# A nanobody against the loops of 6-pyruvoyltetrahydropterin synthase

A site made mostly of loops poses a mixed chemical problem. Backbone groups that need hydrogen bonds lie beside charged and hydrophobic side chains, and a binder has to displace water without stranding polar atoms. Here that site belongs to 6-pyruvoyltetrahydropterin synthase from Cyanidiaceae.

Target: MVCYKKPVVELSRVETFSACHCLRVGELTLEENTKLFGKCARRHGHNYVLEVTVRGPLDAQTGMVLDMRLLKDTIEEHVLQRLDHSSIDEELEEFSGSAASETTGRAPATTENLAVAIWERLRPHLGVYLYRVRLWETDKNAVTFYGDYESDAHSGCVGQEHGLNSPVVNRATH

Starting nanobody: EVQLVESGGGVVQPGGSLRLSCVASRITISNRNMAWYRQTPGNQRDWLATIQRDGEIYYADSVKGRFTVSRDNAKNTVYLQMNSLRPEDTALYYCRDLQFGYWGQGTLVTVSS

The predicted pose of the binder on its target:
């Protein structure tokens, strides 16, 4: 009898883009933001490297997790068209004054927050196949996001979540 | 030989409604992310809505509140209910498989008085 489980495989696509930003909190002055962020409160740019990883079982007919051309086009359409040659803090809703964010302003356009924004822009199209976003702002500084959010029970907020960090997040890491 | 066949397009007045269907053959939609797109002449195809294999649903801001995606796994069919149609919704509408990238051939929707 020939019956076996399908291999689970990761598929990664790497892209580059160039963008600038400054780090700021809402209505703070440049002086106040400089106390928080140092030189990063002034506009500066990076050549980012973005790696998007999808994961899943091989399809019996195609032998693929997900079509590489689809992955490429999804990243281009929903990420790179907005980010490449952009001022991130001014042009993306997550970071501009028009975005819903905490308190009086918008989230600072840190590499961490950018990685989360990229994840959330990809999630409607990749769904459960989306496994990891990794973003280098320099050859030495990288951020990795697996889609994990802090649970209410763990965050110190009393909430209605079940009482531990989700066991399904970071299943394949560490 | 995978096929996605859209139907239900037509001419409708502003404020009207249409329901589009996408029947799939040689693939099973129940374990796939399926999406609707539209295209006007000279432009790239715009994403409108996704129904994911786990049942999560997402909409582009331009159609949120007016369009509803659904599916019937027994009929291997995805639907797009379009309400409160506007002249700017005039386009060729496509369904798409978001795992392997198959496209349908499209169904034309024209909104004019």
């Amino acid at each position: 009898m020939v019956c076996y489980k399908k291999p689970v495989v990761e598929l990664s696509r790497v892209e580059t883009f160039s963008a600038c930003h400054c780090l700021r909190v809402g209505e703070l002055t440049l002086e106040e933001n400089t106390k928080l962020f140092g030189k990063c409160a002034r506009r500066h740019g990076h050549n980012y490297v973005l790696e998007v990883t999808v994961r899943g079982p091989l399809d019996a007919q195609t032998g693929m997790v997900l079509d590489m051309r689809l992955l490429k086009d999804t990243i281009e359409e929903h990420v790179l068209q907005r980010l490449d040659h952009s001022s991130i803090d001014e042009e993306l809703e997550e970071f501009s004054g028009s975005a819903a964010s905490e308190t009086t302003g918008r989230a600072p356009a840190t590499t961490e927050n950018l990685a989360v924004a990229i994840w959330e822009r990809l999630r409607p199209h990749l769904g459960v196949y989306l496994y990891r976003v990794r973003l280098w702002e320099t050859d030495k500084n990288a951020v990795t996001f697996y889609g994990d959010y802090e649970s209410d029970a763990h965050s110190g907020c009393v909430g209605q979540e079940h009482g531990l960090n989700s066991p399904v997040v970071n299943r394949a890491t560490h | 030989e995978v096929q996605l066949v859209e139907s239900g397009g037509g001419v409708v007045q502003p404020g009207g409604s249409l329901r589009l269907s996408c029947v799939a053959s040689r693939i099973t939609i129940s374990n796939r992310n399926m999406a609707w797109y539209r295209q006007t002449p000279g432009n790239q195809r715009d994403w409108l809505a996704t129904i994911q294999r786990d049942g999560e649903i997402y909409y582009a801001d331009s159609v949120k509140g007016r369009f509803t995606v659904s599916r019937d796994n027994a009929k291997n069919t995805v639907y797009l209910q379009m309400n409160s149609l506007r002249p700017e919704d005039t386009a060729l509408y496509y369904c798409r498989d978001l795992q392997f990238g198959y496209w349908g051939q499209g169904t034309l929707v024209t909104v004019s008085s």

All structures and binding effects here are computed, not measured. Numbering runs sequentially along each chain, with no antibody scheme, and every swap is in the binder.

At the start, binder N33 in CDR1 and T50 and Q52 in CDR2 hydrogen-bond to the target backbone between R123 and L126, while framework W47 lies against target P124 and H125. In CDR3, Q99 and F100 reach a second target stretch, from D59 to D67.

## The contacts around target R123, H125 and L70

The first step, Y58R+L98Y, ranks far worse than the starting design. Binder Y58 in CDR2 normally hydrogen-bonds to target R123 and rests against it and P124, while L98 in CDR3 meets target H125. The variant cannot be placed reliably. Repulsion between arginines and crowding by the new tyrosine are both plausible causes.

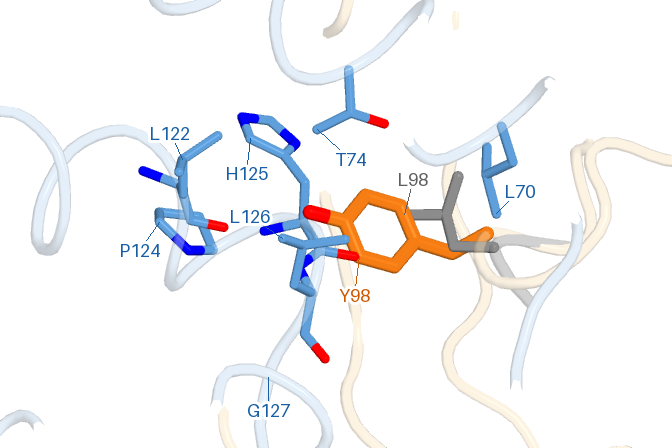
L98Y, overlaid on the earlier pose near target L70, P124 and H125, with the old side chain gray, the new one orange and target residues blue. Here and below, any dashes link polar atoms that lie close in one sampled model; only those that persist from model to model count as bonds in the text.

With R96A in CDR3, predicted binding is greatly reduced. The arginine only grazes target L70, yet the alanine variant has no dependable pose. So slight a contact does not explain the loss, though R96 may help shape its own loop.

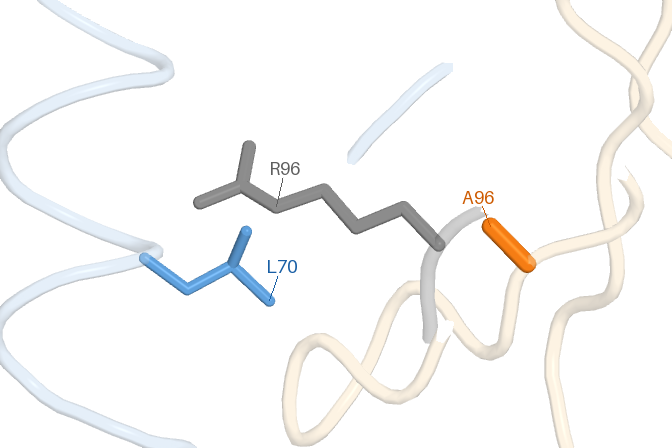
R96A beside target L70.

E56R in CDR2 is expected to give a weaker binder. The glutamate's salt bridge with target R123 gives way to two positive charges close together, which probably repel. The starting sequence remains the working design.

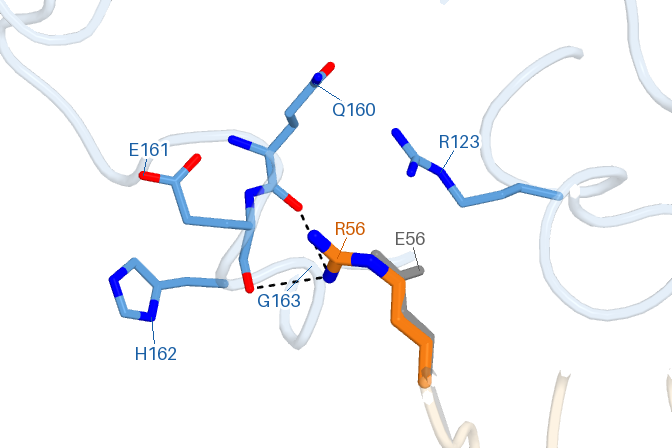
E56R near target R123 and E161, with the old binder overlaid on the new pose.

## The loops facing target V128, Y129 and L70

Q52S+R53P in CDR2 ranks better and becomes the working design. Binder Q52's hydrogen bonds to the backbone of target R123 and P124 disappear, and serine finds no lasting partner. Proline keeps R53's packing against target V128 but gives up its packing and hydrogen bond with Y129.

In exchange, the backbone of binder N31 bonds to target Y129, and binder T50 settles against target P124. A less bulky, stiffer loop may let its neighbours seat better, although neither swap can be credited alone.

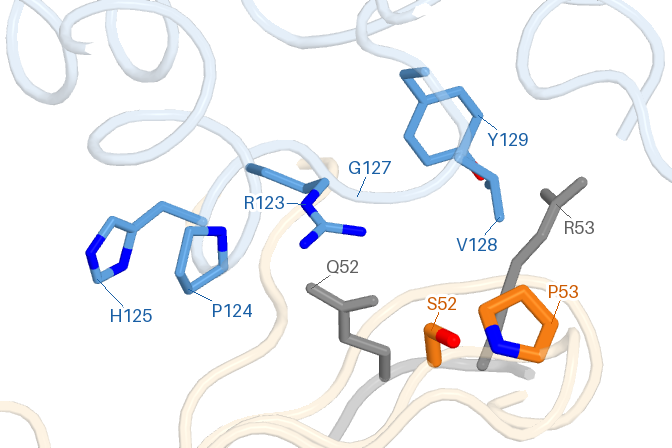
Q52S+R53P with target R123, P124, V128 and Y129.

R32Q+Q99S is far inferior by the score. Binder R32 in CDR1, initially salt-bridged to target D59, only brushes D59 and Y129 in the working design. Binder Q99 does more, bonding to the backbone of target V65 and D67 and both bonding and packing with Y129. Serine may be too short to do the same, but the pair yields no trustworthy pose to check.

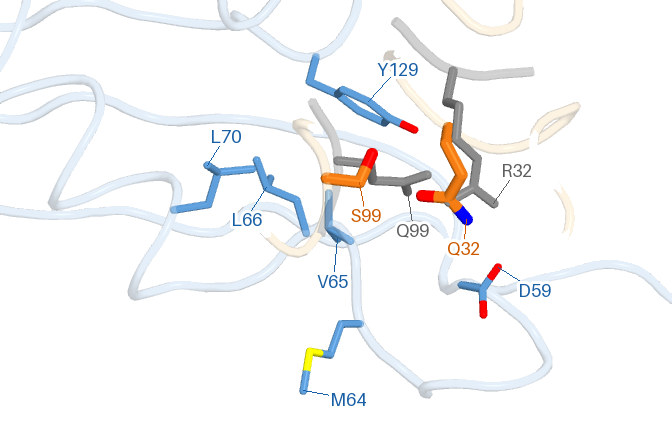
R32Q+Q99S among target D59, V65, L66 and Y129.

The next step, D54N+E56G in CDR2, ranks worse. Position 54 touches target V128 with either residue, and position 56, whose salt bridge is already absent from the working design, has no stable contact before or after. The contacts leave this unexplained, though losing two negative charges or loosening the loop could matter.

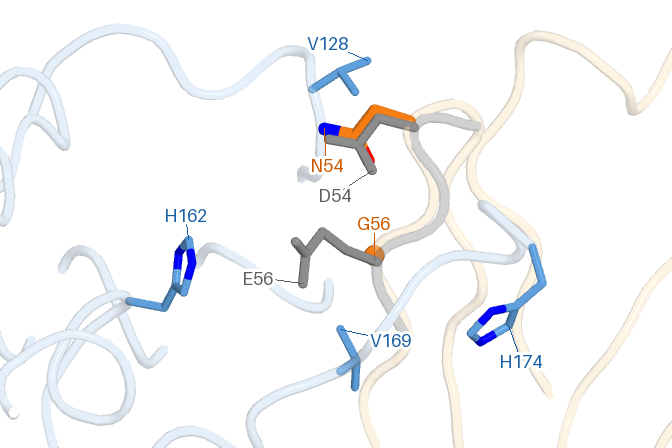
D54N+E56G with target V128, H162, V169 and H174.

Predicted binding falls sharply with R96Q+G101A. Both original CDR3 residues merely skim target L70, and the variant's placement is uncertain. Removing the arginine or restricting the glycine's backbone might disturb the shape of CDR3.

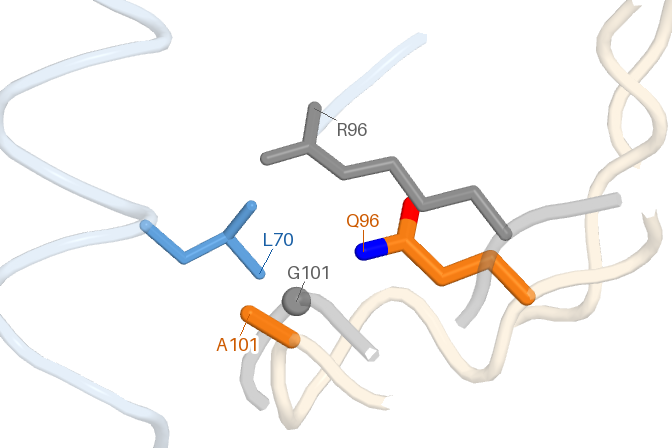
R96Q+G101A around target L70.

E56S+Q99M improves predicted binding, and both swaps join the working design. Position 56 still has no regular partner. Methionine gives up glutamine's hydrogen bonds to target V65 and Y129, keeps the backbone bond with D67 and the packing on Y129, and adds packing against L66. A flexible nonpolar chain plausibly suits that leucine and aromatic ring.

Meanwhile, binder S52 gains a bond to the backbone of target V128, and binder P53 reaches target Y129. The benefit may therefore come from either loop or both.

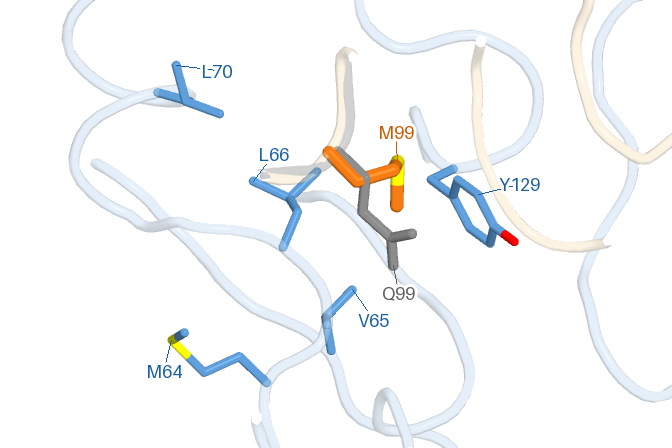
Q99M beside target V65, L66 and Y129.

## CDR3 against target H125

L98M+M99L ranks far below the working design. Leucine at 99 keeps methionine's partners, but residue 98 moves from target H125 to L70, and the binder shifts. Binder R32 loses the salt bridge it has regained with target D59, and binder N33 and S52 lose their bonds to the target backbone. Even conservative changes in shape here seem able to unseat the other loops.

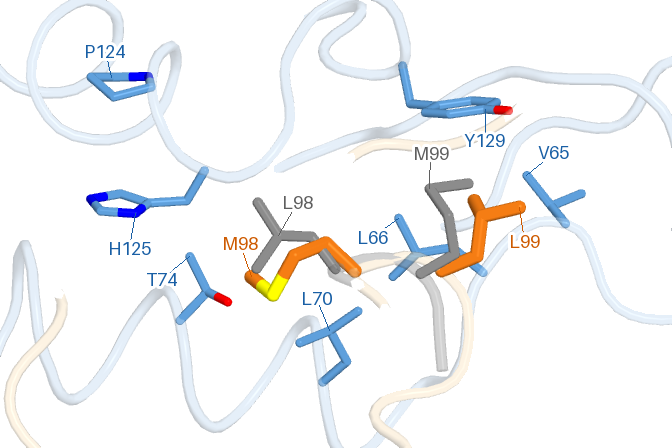
L98M+M99L with target L66, L70, H125 and Y129.

Y58H+L98F is expected to be a much weaker binder. It shrinks the ring lying on target R123 and P124 and enlarges the side chain facing target H125, and no reliable pose emerges. As with L98Y, an aromatic ring may fit poorly, but both steps also alter Y58.

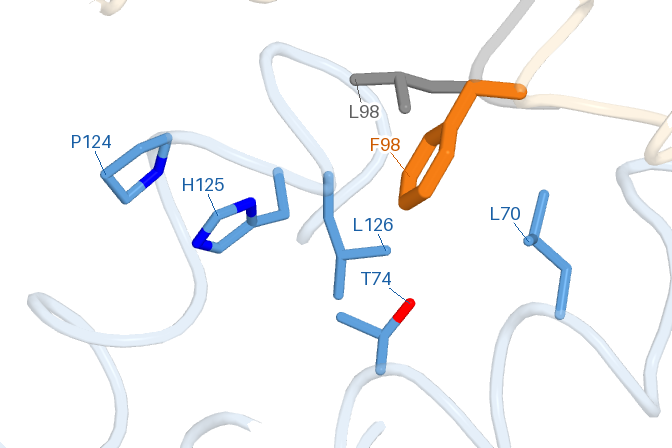
L98F near target L70, P124 and H125.

For L98I+G101R, predicted binding is also much reduced. Isoleucine branches closer to the backbone than the leucine that meets target H125, and arginine adds bulk and charge where glycine scarcely reaches target L70. Either could distort CDR3, but the complex is too uncertain to tell.

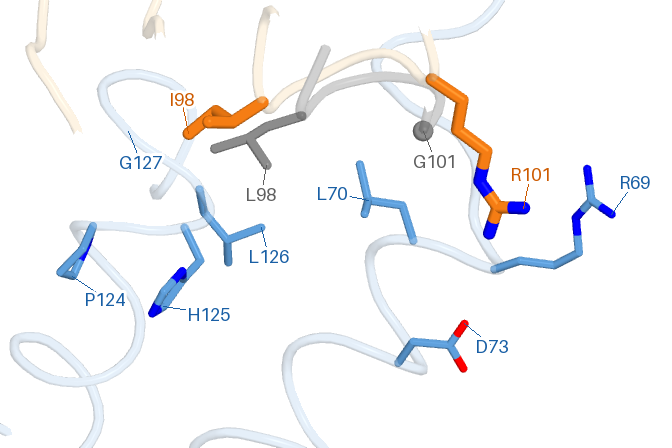
L98I+G101R with target R69, L70, D73 and H125.

## Around target L126 and the L70 edge

N33G in CDR1 ranks far worse. Asparagine's hydrogen bond to the backbone of target L126 is lost, and the glycine backbone bonds to target Y129 in a shifted pose. Binder Y37, P53 and L98 find new contacts, but binder N31, W47 and T50 lose interactions with target Y129, H125 and P124, respectively. A side chain at 33 appears to keep the interface in register.

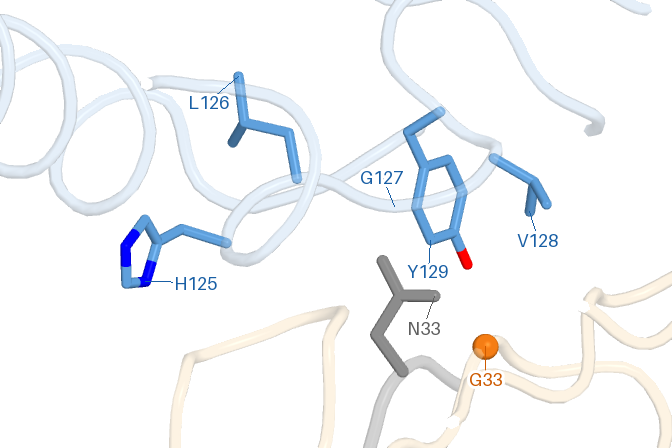
N33G facing the target loop from H125 to Y129.

R96F proves far inferior by the score. Phenylalanine touches target L70 as lightly as arginine does, so the contacts offer no explanation. Taken with R96A, this suggests that bulk alone cannot replace arginine's charge or hydrogen bonding, perhaps within the nanobody itself.

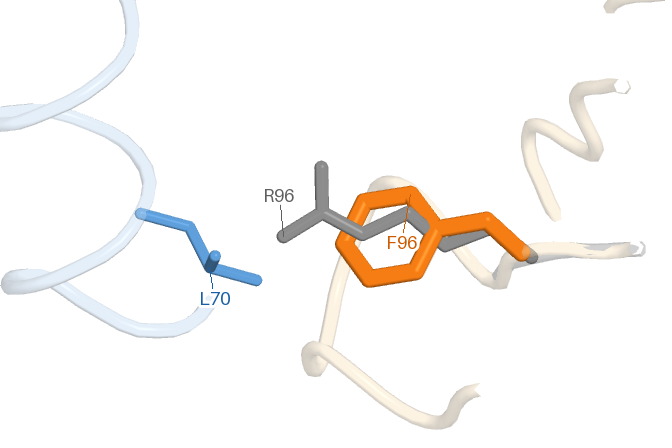
R96F next to target L70.

## The target stretch from L126 to Y129

S52N+D54N greatly reduces predicted binding. In the working design, binder S52 bonds to the backbone of target V128, and binder D54 rests against that valine. The variant has no convincing pose. Asparagine may be too large at 52, although D54N also appears in an earlier losing pair and could share the blame.

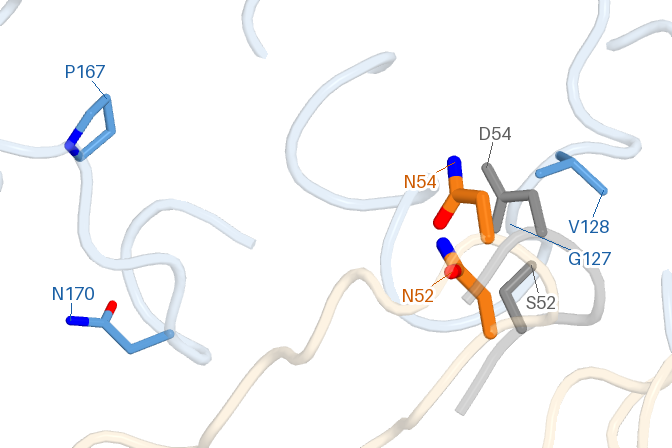
S52N+D54N near target G127 and V128.

S52L+P53L ranks much worse than the working design. Leucine at 52 trades the bond to target V128 for packing against G127, while leucine at 53 keeps proline's partners, target V128 and Y129. The binder moves, losing N31's bond to target Y129 and M99's contact with target L66. Extra bulk or lost rigidity in CDR2 probably disturbs the wider fit.

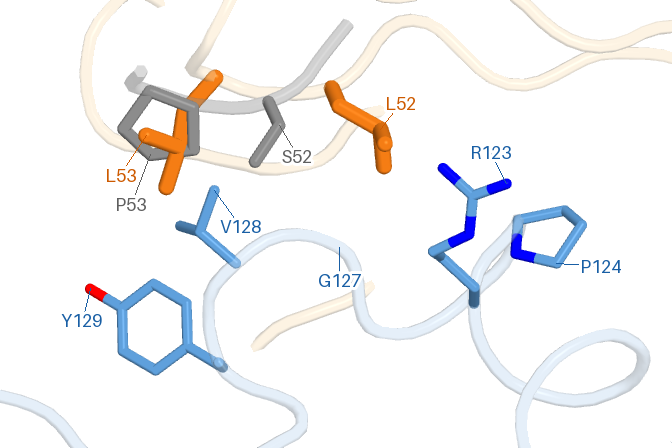
S52L+P53L with target G127, V128 and Y129.

N33L is superior by the score and is carried forward. The hydrogen bond to the backbone of target L126 is replaced by packing against L126 and Y129. Leucine is close to asparagine in size, and this lone swap suggests that nonpolar packing is worth more here than the bond. That also fits the loss with glycine, which supplies neither.

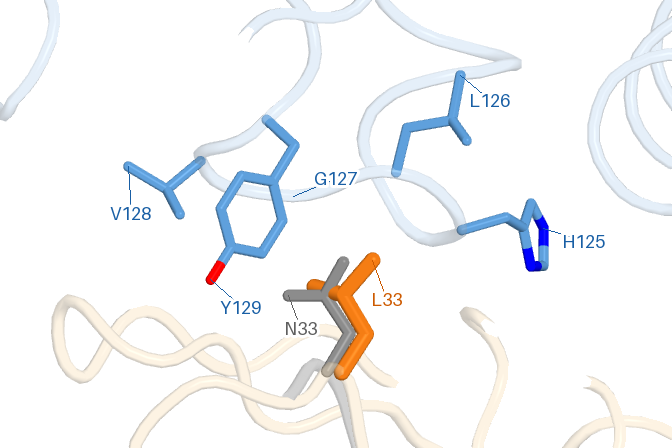
N33L beside target L126 and Y129.

## What this surface wants

The best design carries N33L+Q52S+R53P+E56S+Q99M. It ranks far better than the start, and its interface is predicted with confidence.

Final nanobody: EVQLVESGGGVVQPGGSLRLSCVASRITISNRLMAWYRQTPGNQRDWLATISPDGSIYYADSVKGRFTVSRDNAKNTVYLQMNSLRPEDTALYYCRDLMFGYWGQGTLVTVSS

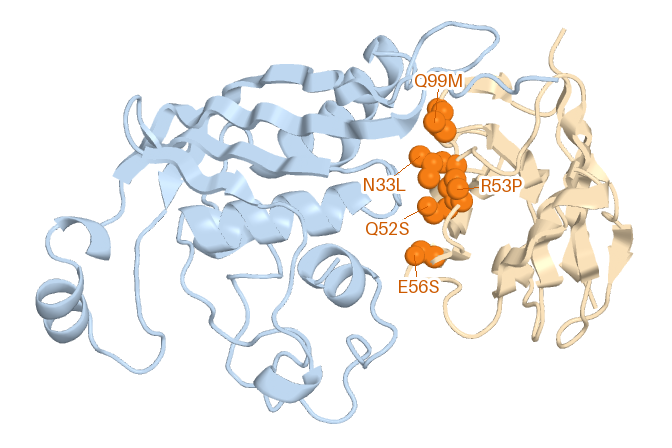
The whole final complex, with the target pale blue, the binder pale orange and side chains that differ from the start as orange spheres.

The predictions favor nonpolar side chains around target Y129: leucine at binder position 33, which also meets target L126, and methionine at 99, which meets target L66 while its backbone bonds to D67. In CDR2 they favor compact S52 and P53 beside target V128. Of these swaps, only N33L is tested alone.

The rest of the modelled interface relies on binder W47, T50, Y58 and L98 along target R123 to H125, binder F100 against the target loop around M64, and binder D54 against target V128. The binder's N31 backbone bond and R32 salt bridge add polar support.

The predictions also favor keeping binder R96, despite its slight contact, and more tentatively L98 and G101, which change only in paired swaps. They argue against removing the side chain at 33, placing bulky residues at 52 and 53 together, or putting a positive charge at 56 beside target R123.